Editing a nanobody against a DUF3144 domain-containing protein

The starting design was a 118-residue nanobody, modelled against a DUF3144 domain-containing protein from Betaproteobacteria. All structures and binding outcomes here were computed predictions, never measurements.

Target: MTTERSSNISQDDQVFFDLVTRFINEANKMNDEKHHRSRVSAALLFAAARYNAFTWMHRGDDNNPGQTADEAEKFFAAHYRSMFLENVEFLKARAD

Starting nanobody: EVQLVESGGGLVQPGGSLRLSCAASGYTSSIRYTGWYRQAPGKGREFVAAIFSNGITNYADSVKGRFTISRDNSKNTVYLQMNSLRAEDTAVYYCAASRNSGLLLSYWGQGTQVTVSS

Computed backbone of the complex, before any changes:
Amino acid sequence: MTTERSSNISQDDQVFFDLVTRFINEANKMNDEKHHRSRVSAALLFAAARYNAFTWMHRGDDNNPGQTADEAEKFFAAHYRSMFLENVEFLKARAD
Amino acid sequence: EVQLVESGGGLVQPGGSLRLSCAASGYTSSIRYTGWYRQAPGKGREFVAAIFSNGITNYADSVKGRFTISRDNSKNTVYLQMNSLRAEDTAVYYCAASRNSGLLLSYWGQGTQVTVSS
Repeated sequence: MTTERSSNISQDDQVFFDLVTRFINEANKMNDEKHHRSRVSAALLFAAARYNAFTWMHRGDDNNPGQTADEAEKFFAAHYRSMFLENVEFLKARAD
Repeated sequence: EVQLVESGGGLVQPGGSLRLSCAASGYTSSIRYTGWYRQAPGKGREFVAAIFSNGITNYADSVKGRFTISRDNSKNTVYLQMNSLRAEDTAVYYCAASRNSGLLLSYWGQGTQVTVSS
């Protein structure tokens, strides 16, 4: 009996969270190099905004979160709100 | 892989109500966002309402106060309750979803027709 298929079902999630970890590790390196955490946080947020704007502008019709930049901004902002609140709860659970 | 199937569309008079369902099957445990979009003939697809896995909801201004999105996790189904329907709500309604692994909408249903007519 094997459960490898259940592990592999989360394989896309695993790849995604590995990428997240790589971004966080880079931010930690910047903080270790004495850049203040607030500066690193601001740089990361700006980078995300630029990359997401680029991704939206180069989307195909099938992956259209919005027809205008305003619609797209609202889509990404809503996702950020959800992810931020989820991560607040995640980090609270680990602190305990 | 996720499959989405819409149901509940139909013909209704102005002022009437309909409830749309979006049933998800396949690997549904990591769906972060389920949204309803609609497309009238000759127009672009427009956002209607969305619900996130943590329960947060968003609505287009044109449907606030009339439409309510909700989720039954035990059935992997998202609902759109549409009240006080107007002729301008006539469209094909699609549900769409994204997972944690990608923000852009990757999964779309085939759509269900809603017609509001006297």

Residues are numbered sequentially along each chain, without an antibody numbering scheme.

The nanobody sat mainly on the target's helix from Phe75 to Glu86. In CDR1, Arg32 lay against the target's Met83 and formed a salt bridge with Glu86, while Tyr33 met Phe75 and His79. In CDR2, Phe52 covered the target's Ala78, His79 and Ser82, Asn54 hydrogen-bonded to Ser82, and Ile56 touched Arg81, Ser82 and Leu85. In CDR3, Asn100 met the target's Phe16, and leucines 103 to 105 spread across Thr55, Phe75, Phe76, His79 and the loop around Asn63.

Each round edited the reference, the best design so far, and was compared with it.

Round 1. Phenylalanine 52 to leucine, asparagine 54 to arginine and isoleucine 56 to arginine scored far below the reference. No reliable pose emerged. The binder had lost a ring over the target's His79 and gained positive charge near Arg81, either of which might have hurt.

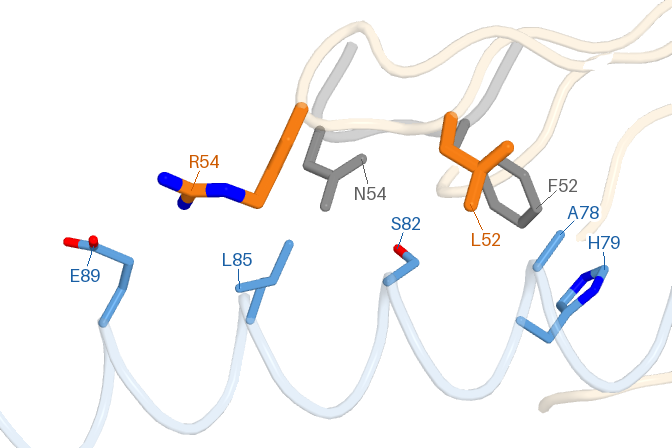
Binder positions 52 (leucine) and 54 (arginine) with target His79 and Ser82; old side chains are gray, new ones orange and target residues blue. These views use one predicted model apiece and draw its polar contacts as dashes; the text follows the consensus of the predictions, so the two can differ.

Round 2. With asparagine 100 to tyrosine, leucine 104 to glycine and leucine 105 to phenylalanine, predicted affinity fell. Tyr100 reached the target's Asp13, Phe16 and Phe17, and Phe105 kept Phe75 while making a backbone hydrogen bond with Asn63. Gly104, lacking a side chain, gave up leucine's packing and may have loosened the loop.

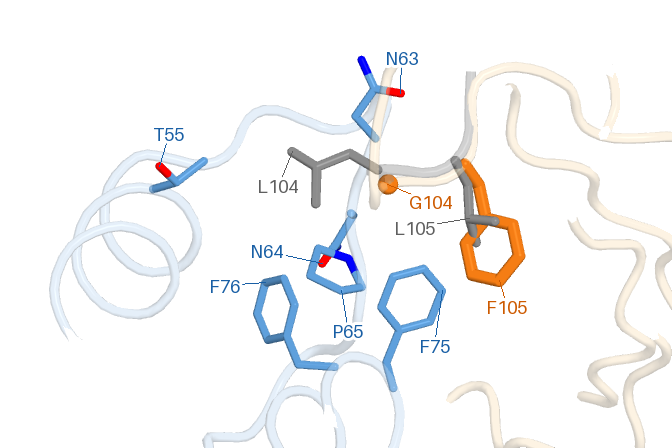
Leucine 104 to glycine and leucine 105 to phenylalanine, with target Asn63, Pro65 and Phe75.

Round 3. Phenylalanine 52 to serine and asparagine 100 to tyrosine made predicted binding much weaker. The complex could not be placed confidently. Tyr100 had allowed a pose in round 2, so suspicion fell on Ser52, too small to cover the target's helix.

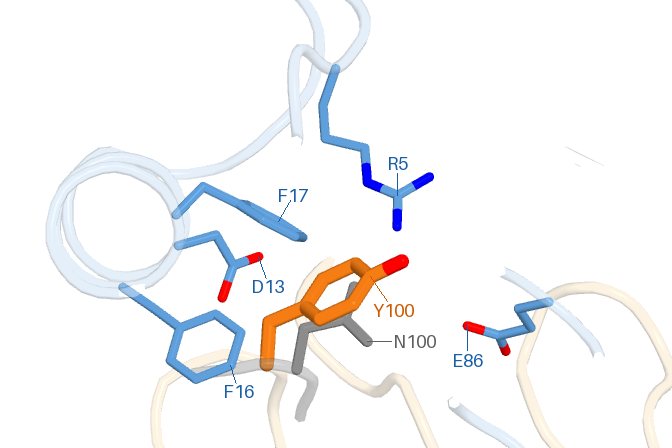
Asparagine 100 to tyrosine, with target Asp13, Phe16 and Phe17.

Round 4. Phenylalanine 52 to asparagine with asparagine 54 to serine scored far lower. Again there was no dependable pose. Small polar side chains probably could not replace the broad surface the ring had offered to the target's Ala78, His79 and Ser82.

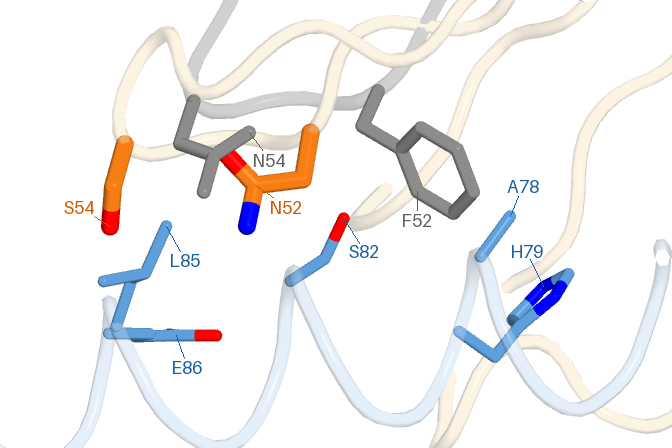
Phenylalanine 52 to asparagine and asparagine 54 to serine, with target Ala78, His79 and Ser82.

Round 5. Asparagine 54 to glycine and isoleucine 56 to valine lowered predicted affinity. Gly54 lost the hydrogen bonds to the target's Ser82, and the shorter Val56 only grazed Arg81 and Leu85, leaving CDR2 with less contact along the helix.

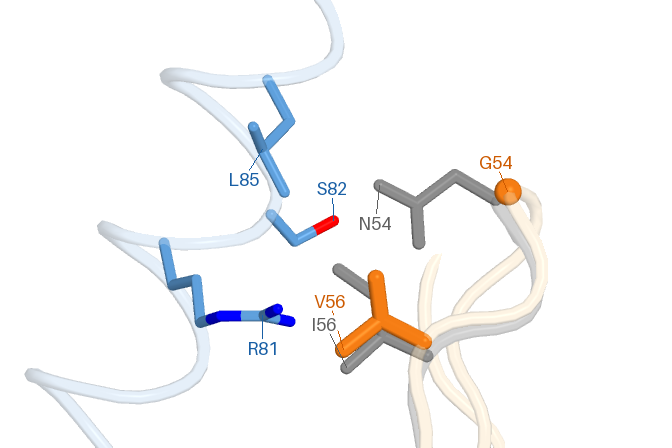
Asparagine 54 to glycine and isoleucine 56 to valine, with target Arg81, Ser82 and Leu85.

Round 6. After tyrosine 33 to tryptophan and leucine 104 to isoleucine, predicted binding was weaker. The nanobody shifted: Trp33 kept the target's Phe75, but both it and the binder's Leu103 left His79. Ile104 made no lasting contact. The larger ring may have fitted poorly against the helix.

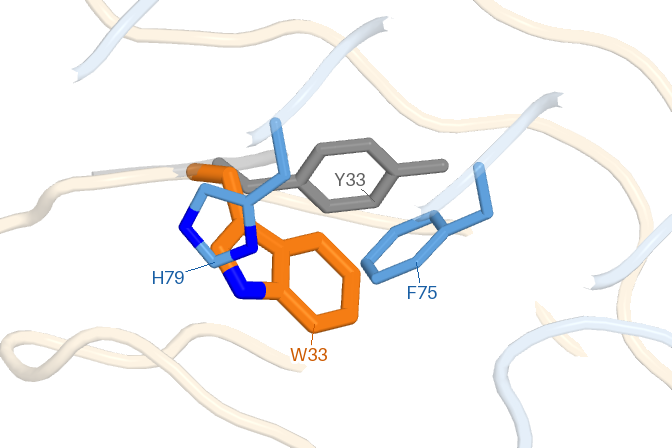
Tyrosine 33 to tryptophan, with target Phe75 and His79.

Round 7. Tyrosine 27 to phenylalanine, serine 30 to alanine and asparagine 54 to threonine scored below the reference. Binder positions 27 and 30 had hardly touched the target. The clearest change was Thr54, which rested on the target's Ser82 without asparagine's hydrogen bonds, though its share of the loss was unknown.

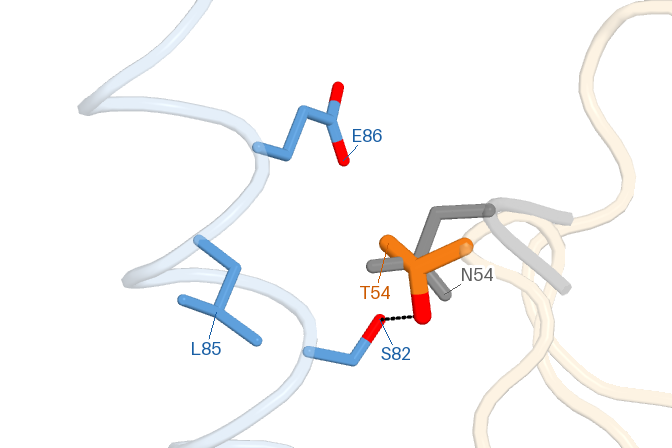
Asparagine 54 to threonine, with target Ser82, Leu85 and Glu86.

Round 8. Serine 30 to arginine, leucine 103 to phenylalanine and leucine 105 to proline left predicted affinity about level, so the reference stayed. Phe103 kept the target's Phe76 and His79 and added Asn52, Pro105 lost Phe75, and Arg30 remained peripheral. The binder's Arg32 replaced Asn54 as hydrogen-bond partner to the target's Ser82. Gains and losses may have cancelled.

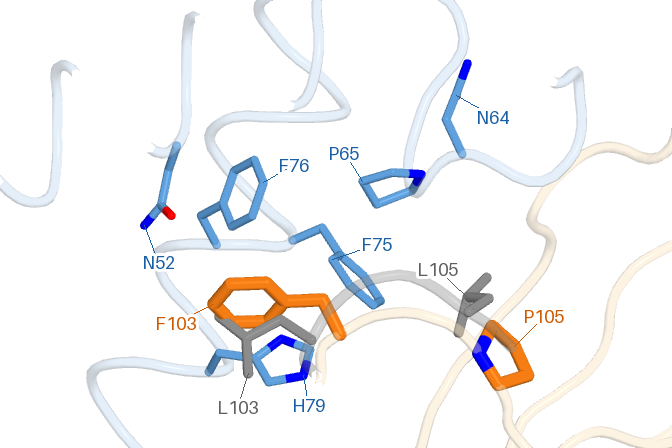
Leucine 103 to phenylalanine and leucine 105 to proline, with target Asn52, Phe75, Phe76 and His79.

Round 9. Asparagine 100 to glycine with leucine 104 to isoleucine weakened predicted binding. No trustworthy pose was available to explain why. Glycine's flexibility or isoleucine's branching next to the backbone might have altered the shape of CDR3.

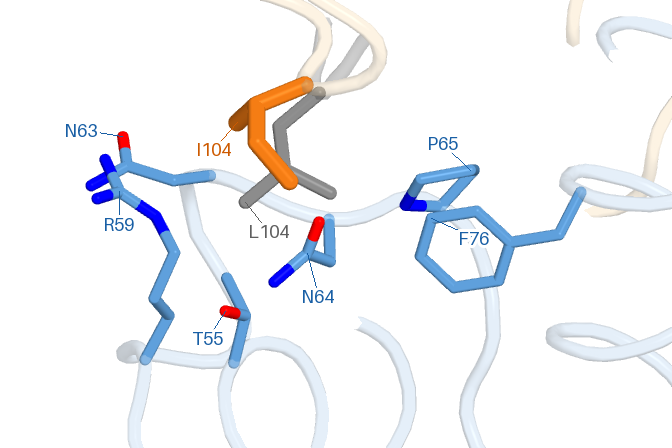
Leucine 104 to isoleucine, with target Thr55, Asn63 and Pro65.

Round 10. Predicted affinity fell with tyrosine 33 to lysine and isoleucine 56 to leucine. Lys33 hydrogen-bonded to the target's His79 but left Phe75, and Leu56 retained only Arg81. The pose moved, bringing framework residues onto the target's loop around Asn64, which apparently did not repay the lost hydrophobic contact.

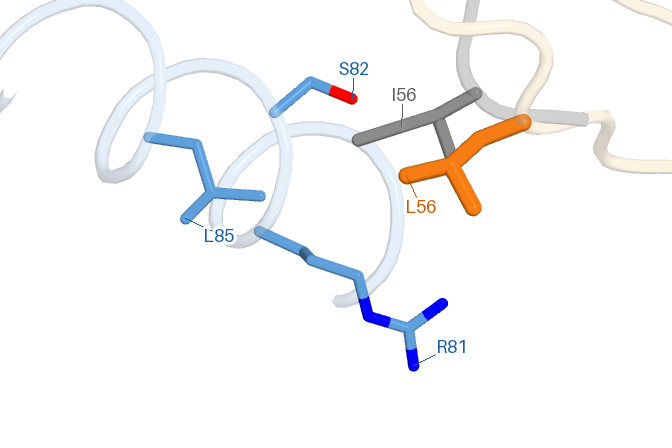
Isoleucine 56 to leucine, with target Arg81, Ser82 and Leu85.

Round 11. Tyrosine 33 to methionine and leucine 104 to glutamate scored above the reference, and both edits were carried forward. Met33 kept the target's Phe75 and His79, while Glu104 only brushed Asn64 and Phe75. The binder's Arg32 gained packing on His79 and a hydrogen bond to Ser82, and its Ser98 hydrogen-bonded to His79. Slim, flexible methionine may have let these neighbours settle closer. The binder's Asn54 lost its bonds to Ser82 and Asn100 left Phe16, so those contacts seemed dispensable.

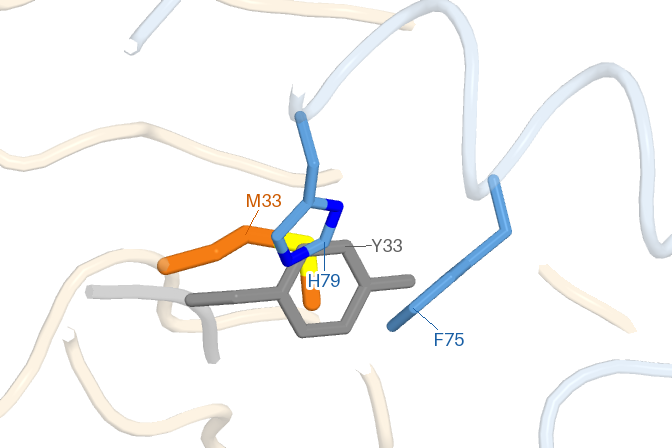
Tyrosine 33 to methionine, with target Phe75 and His79.

Round 12. Arginine 32 to aspartate with phenylalanine 52 to leucine made predicted affinity fall sharply. No convincing pose remained. Aspartate put a negative charge where arginine had paired with the target's Glu86, a likely repulsion, and the ring over His79 was gone too.

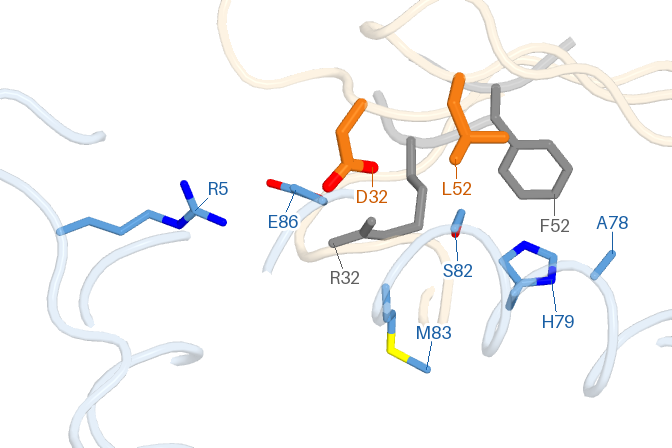
Arginine 32 to aspartate and phenylalanine 52 to leucine, with target His79, Ser82 and Glu86.

Round 13. With leucine 103 to proline and glutamate 104 to tyrosine, the design scored lower. Pro103 kept the target's His79 but lost Phe76 and Met83, and Tyr104 made only glancing contacts. In the shifted pose, the binder's Arg99 and Ser101 bonded to the target's Asp13, seemingly too little to offset the lost packing.

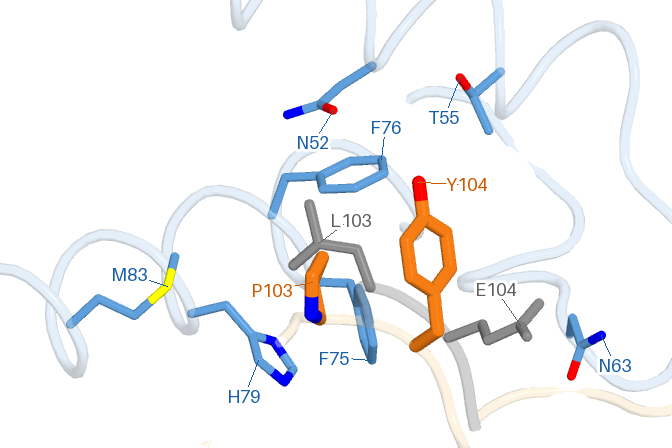
Leucine 103 to proline and glutamate 104 to tyrosine, with target Phe75, Phe76, His79 and Met83.

Round 14. Serine 29 to threonine, serine 98 to threonine and leucine 105 to isoleucine strengthened predicted binding, and all three entered the reference. Thr98 preserved the hydrogen bond to the target's His79 and, with its extra methyl group, also reached Phe75. Ile105 kept Phe75 and its backbone hydrogen bond to the target's Asn64, and now packed against Asn64 too. Thr29 had no stable contact, so a snugger CDR3 was the likelier cause, though no edit was tested alone.

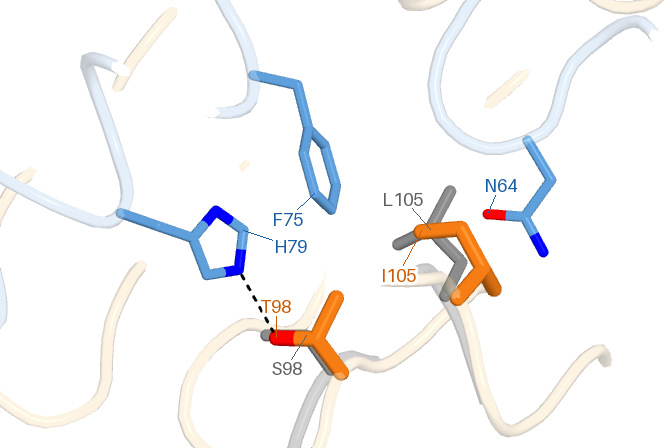
Serine 98 to threonine and leucine 105 to isoleucine, with target Asn64, Phe75 and His79.

Round 15. Glycine 26 to asparagine and threonine 29 to glutamate scored about the same as the reference and were not kept. Asn26 stayed clear of the target. Glu29 touched the target's Asp12, bringing like charges together, perhaps balanced by a new hydrogen bond from the binder's Ser30 to Asp13.

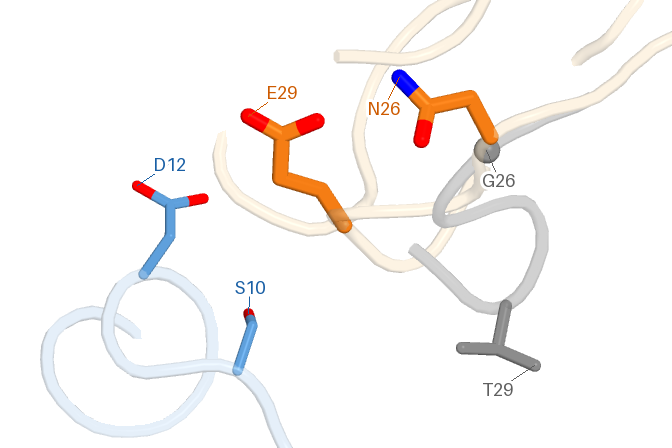
Glycine 26 to asparagine and threonine 29 to glutamate, with target Ser10 and Asp12 and the old binder overlaid on the new pose.

Round 16. Serine 101 to tryptophan and isoleucine 105 to asparagine left predicted binding far weaker. Trp101 spread over the target's Phe16, Met83 and Glu86 but lost serine's hydrogen bond to Asp12. Asn105 bonded to the target's Asn63 and abandoned Phe75. As the pose shifted, the binder's Arg32 came off His79 and Met83, possibly crowded out by tryptophan.

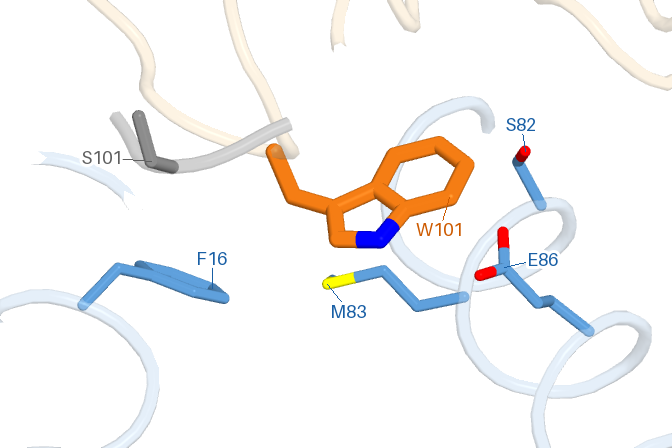
Serine 101 to tryptophan, with target Phe16, Met83 and Glu86 and the old binder overlaid on the new pose.

Round 17. Phenylalanine 52 to serine, serine 101 to tyrosine and leucine 103 to methionine scored far below the reference. Ser52 merely skimmed the target's Ser82, while Met103 kept Phe76 and His79 and added Met83. Tyr101 traded its bond to the target's Asp12 for one to Glu86. The nanobody moved and its Arg32 again lost His79 and Met83, suggesting that a ring at 101 competed for that space.

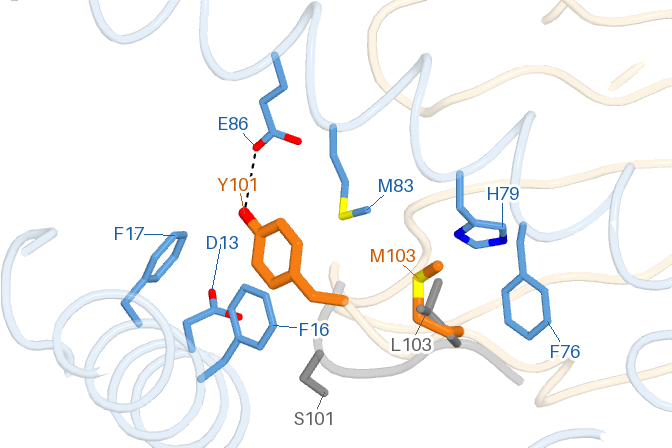
Serine 101 to tyrosine and leucine 103 to methionine, with target Phe16, Phe76, Met83 and Glu86.

Round 18. Predicted affinity fell steeply after arginine 32 to serine and isoleucine 56 to aspartate. Ser32 hydrogen-bonded to the target's His79 but lost Ser82, Met83 and the Glu86 salt bridge. Asp56 left the target's Arg81 and Leu85, forming no salt bridge despite its charge. The pose shifted, probably because that end of the helix was no longer held.

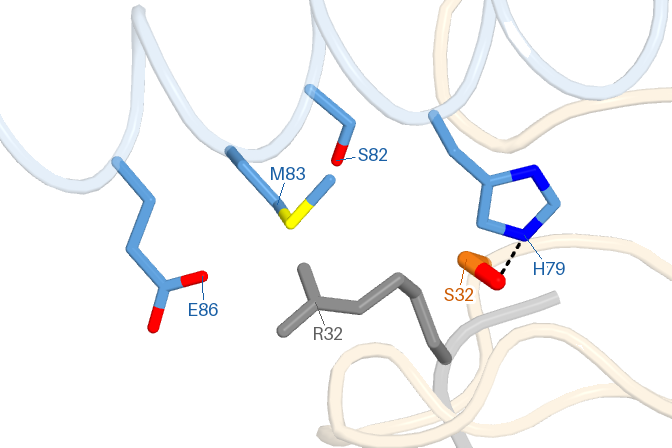
Arginine 32 to serine, with target His79, Ser82, Met83 and Glu86.

Round 19. Serine 101 to glycine with isoleucine 105 to arginine gave much weaker predicted binding. The pose was too uncertain to read. Glycine removed the hydroxyl that had met the target's Asp12, and arginine put a long, charged side chain where isoleucine had fitted against Phi75's ring, that of the target's Phe75.

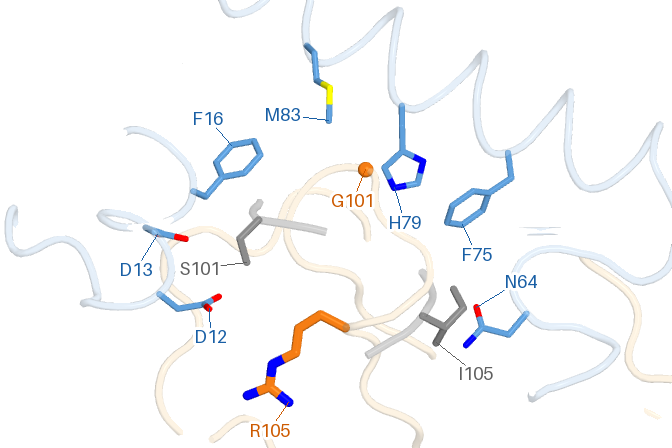
Serine 101 to glycine and isoleucine 105 to arginine, with target Asp12, Asn64 and Phe75 and the variant overlaid on the earlier pose.

The best design came from round 14 and carried Thr29, Met33, Thr98, Glu104 and Ile105. It scored far above the start, with a moderately confident predicted interface.

Final nanobody: EVQLVESGGGLVQPGGSLRLSCAASGYTTSIRMTGWYRQAPGKGREFVAAIFSNGITNYADSVKGRFTISRDNSKNTVYLQMNSLRAEDTAVYYCAATRNSGLEISYWGQGTQVTVSS

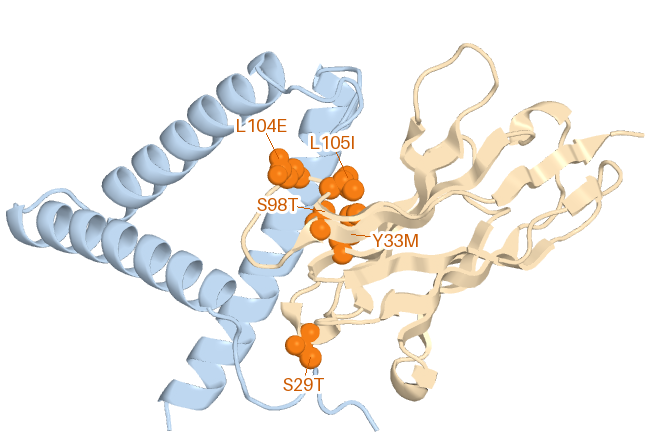
The final complex, with the target pale blue, the binder pale orange and side chains that differ from the start as orange spheres.

The predictions favored surrounding the target's His79 with the binder's Arg32, Met33, Phe52, Thr98 and Leu103. Position 32 suited a long, positive side chain reaching Glu86, position 33 a flexible hydrophobic one, and position 52 an aromatic ring; every design without that ring scored far lower, though always alongside other edits. Position 103 suited a sizeable hydrophobe against the target's Phe76. Threonine at 98 and isoleucine at 105 fitted around Phe75, and isoleucine at 56 covered Arg81 and Leu85. The target's Asp12 was met by the binder's Arg99 and the small hydroxyl side chain of Ser101.

The predictions argued against shortening Arg32 or reversing its charge, rings or glycine at 101, and polar or charged side chains at 56 and 105. Extra contacts did little for predicted binding when they came at the expense of the packing around the target's His79.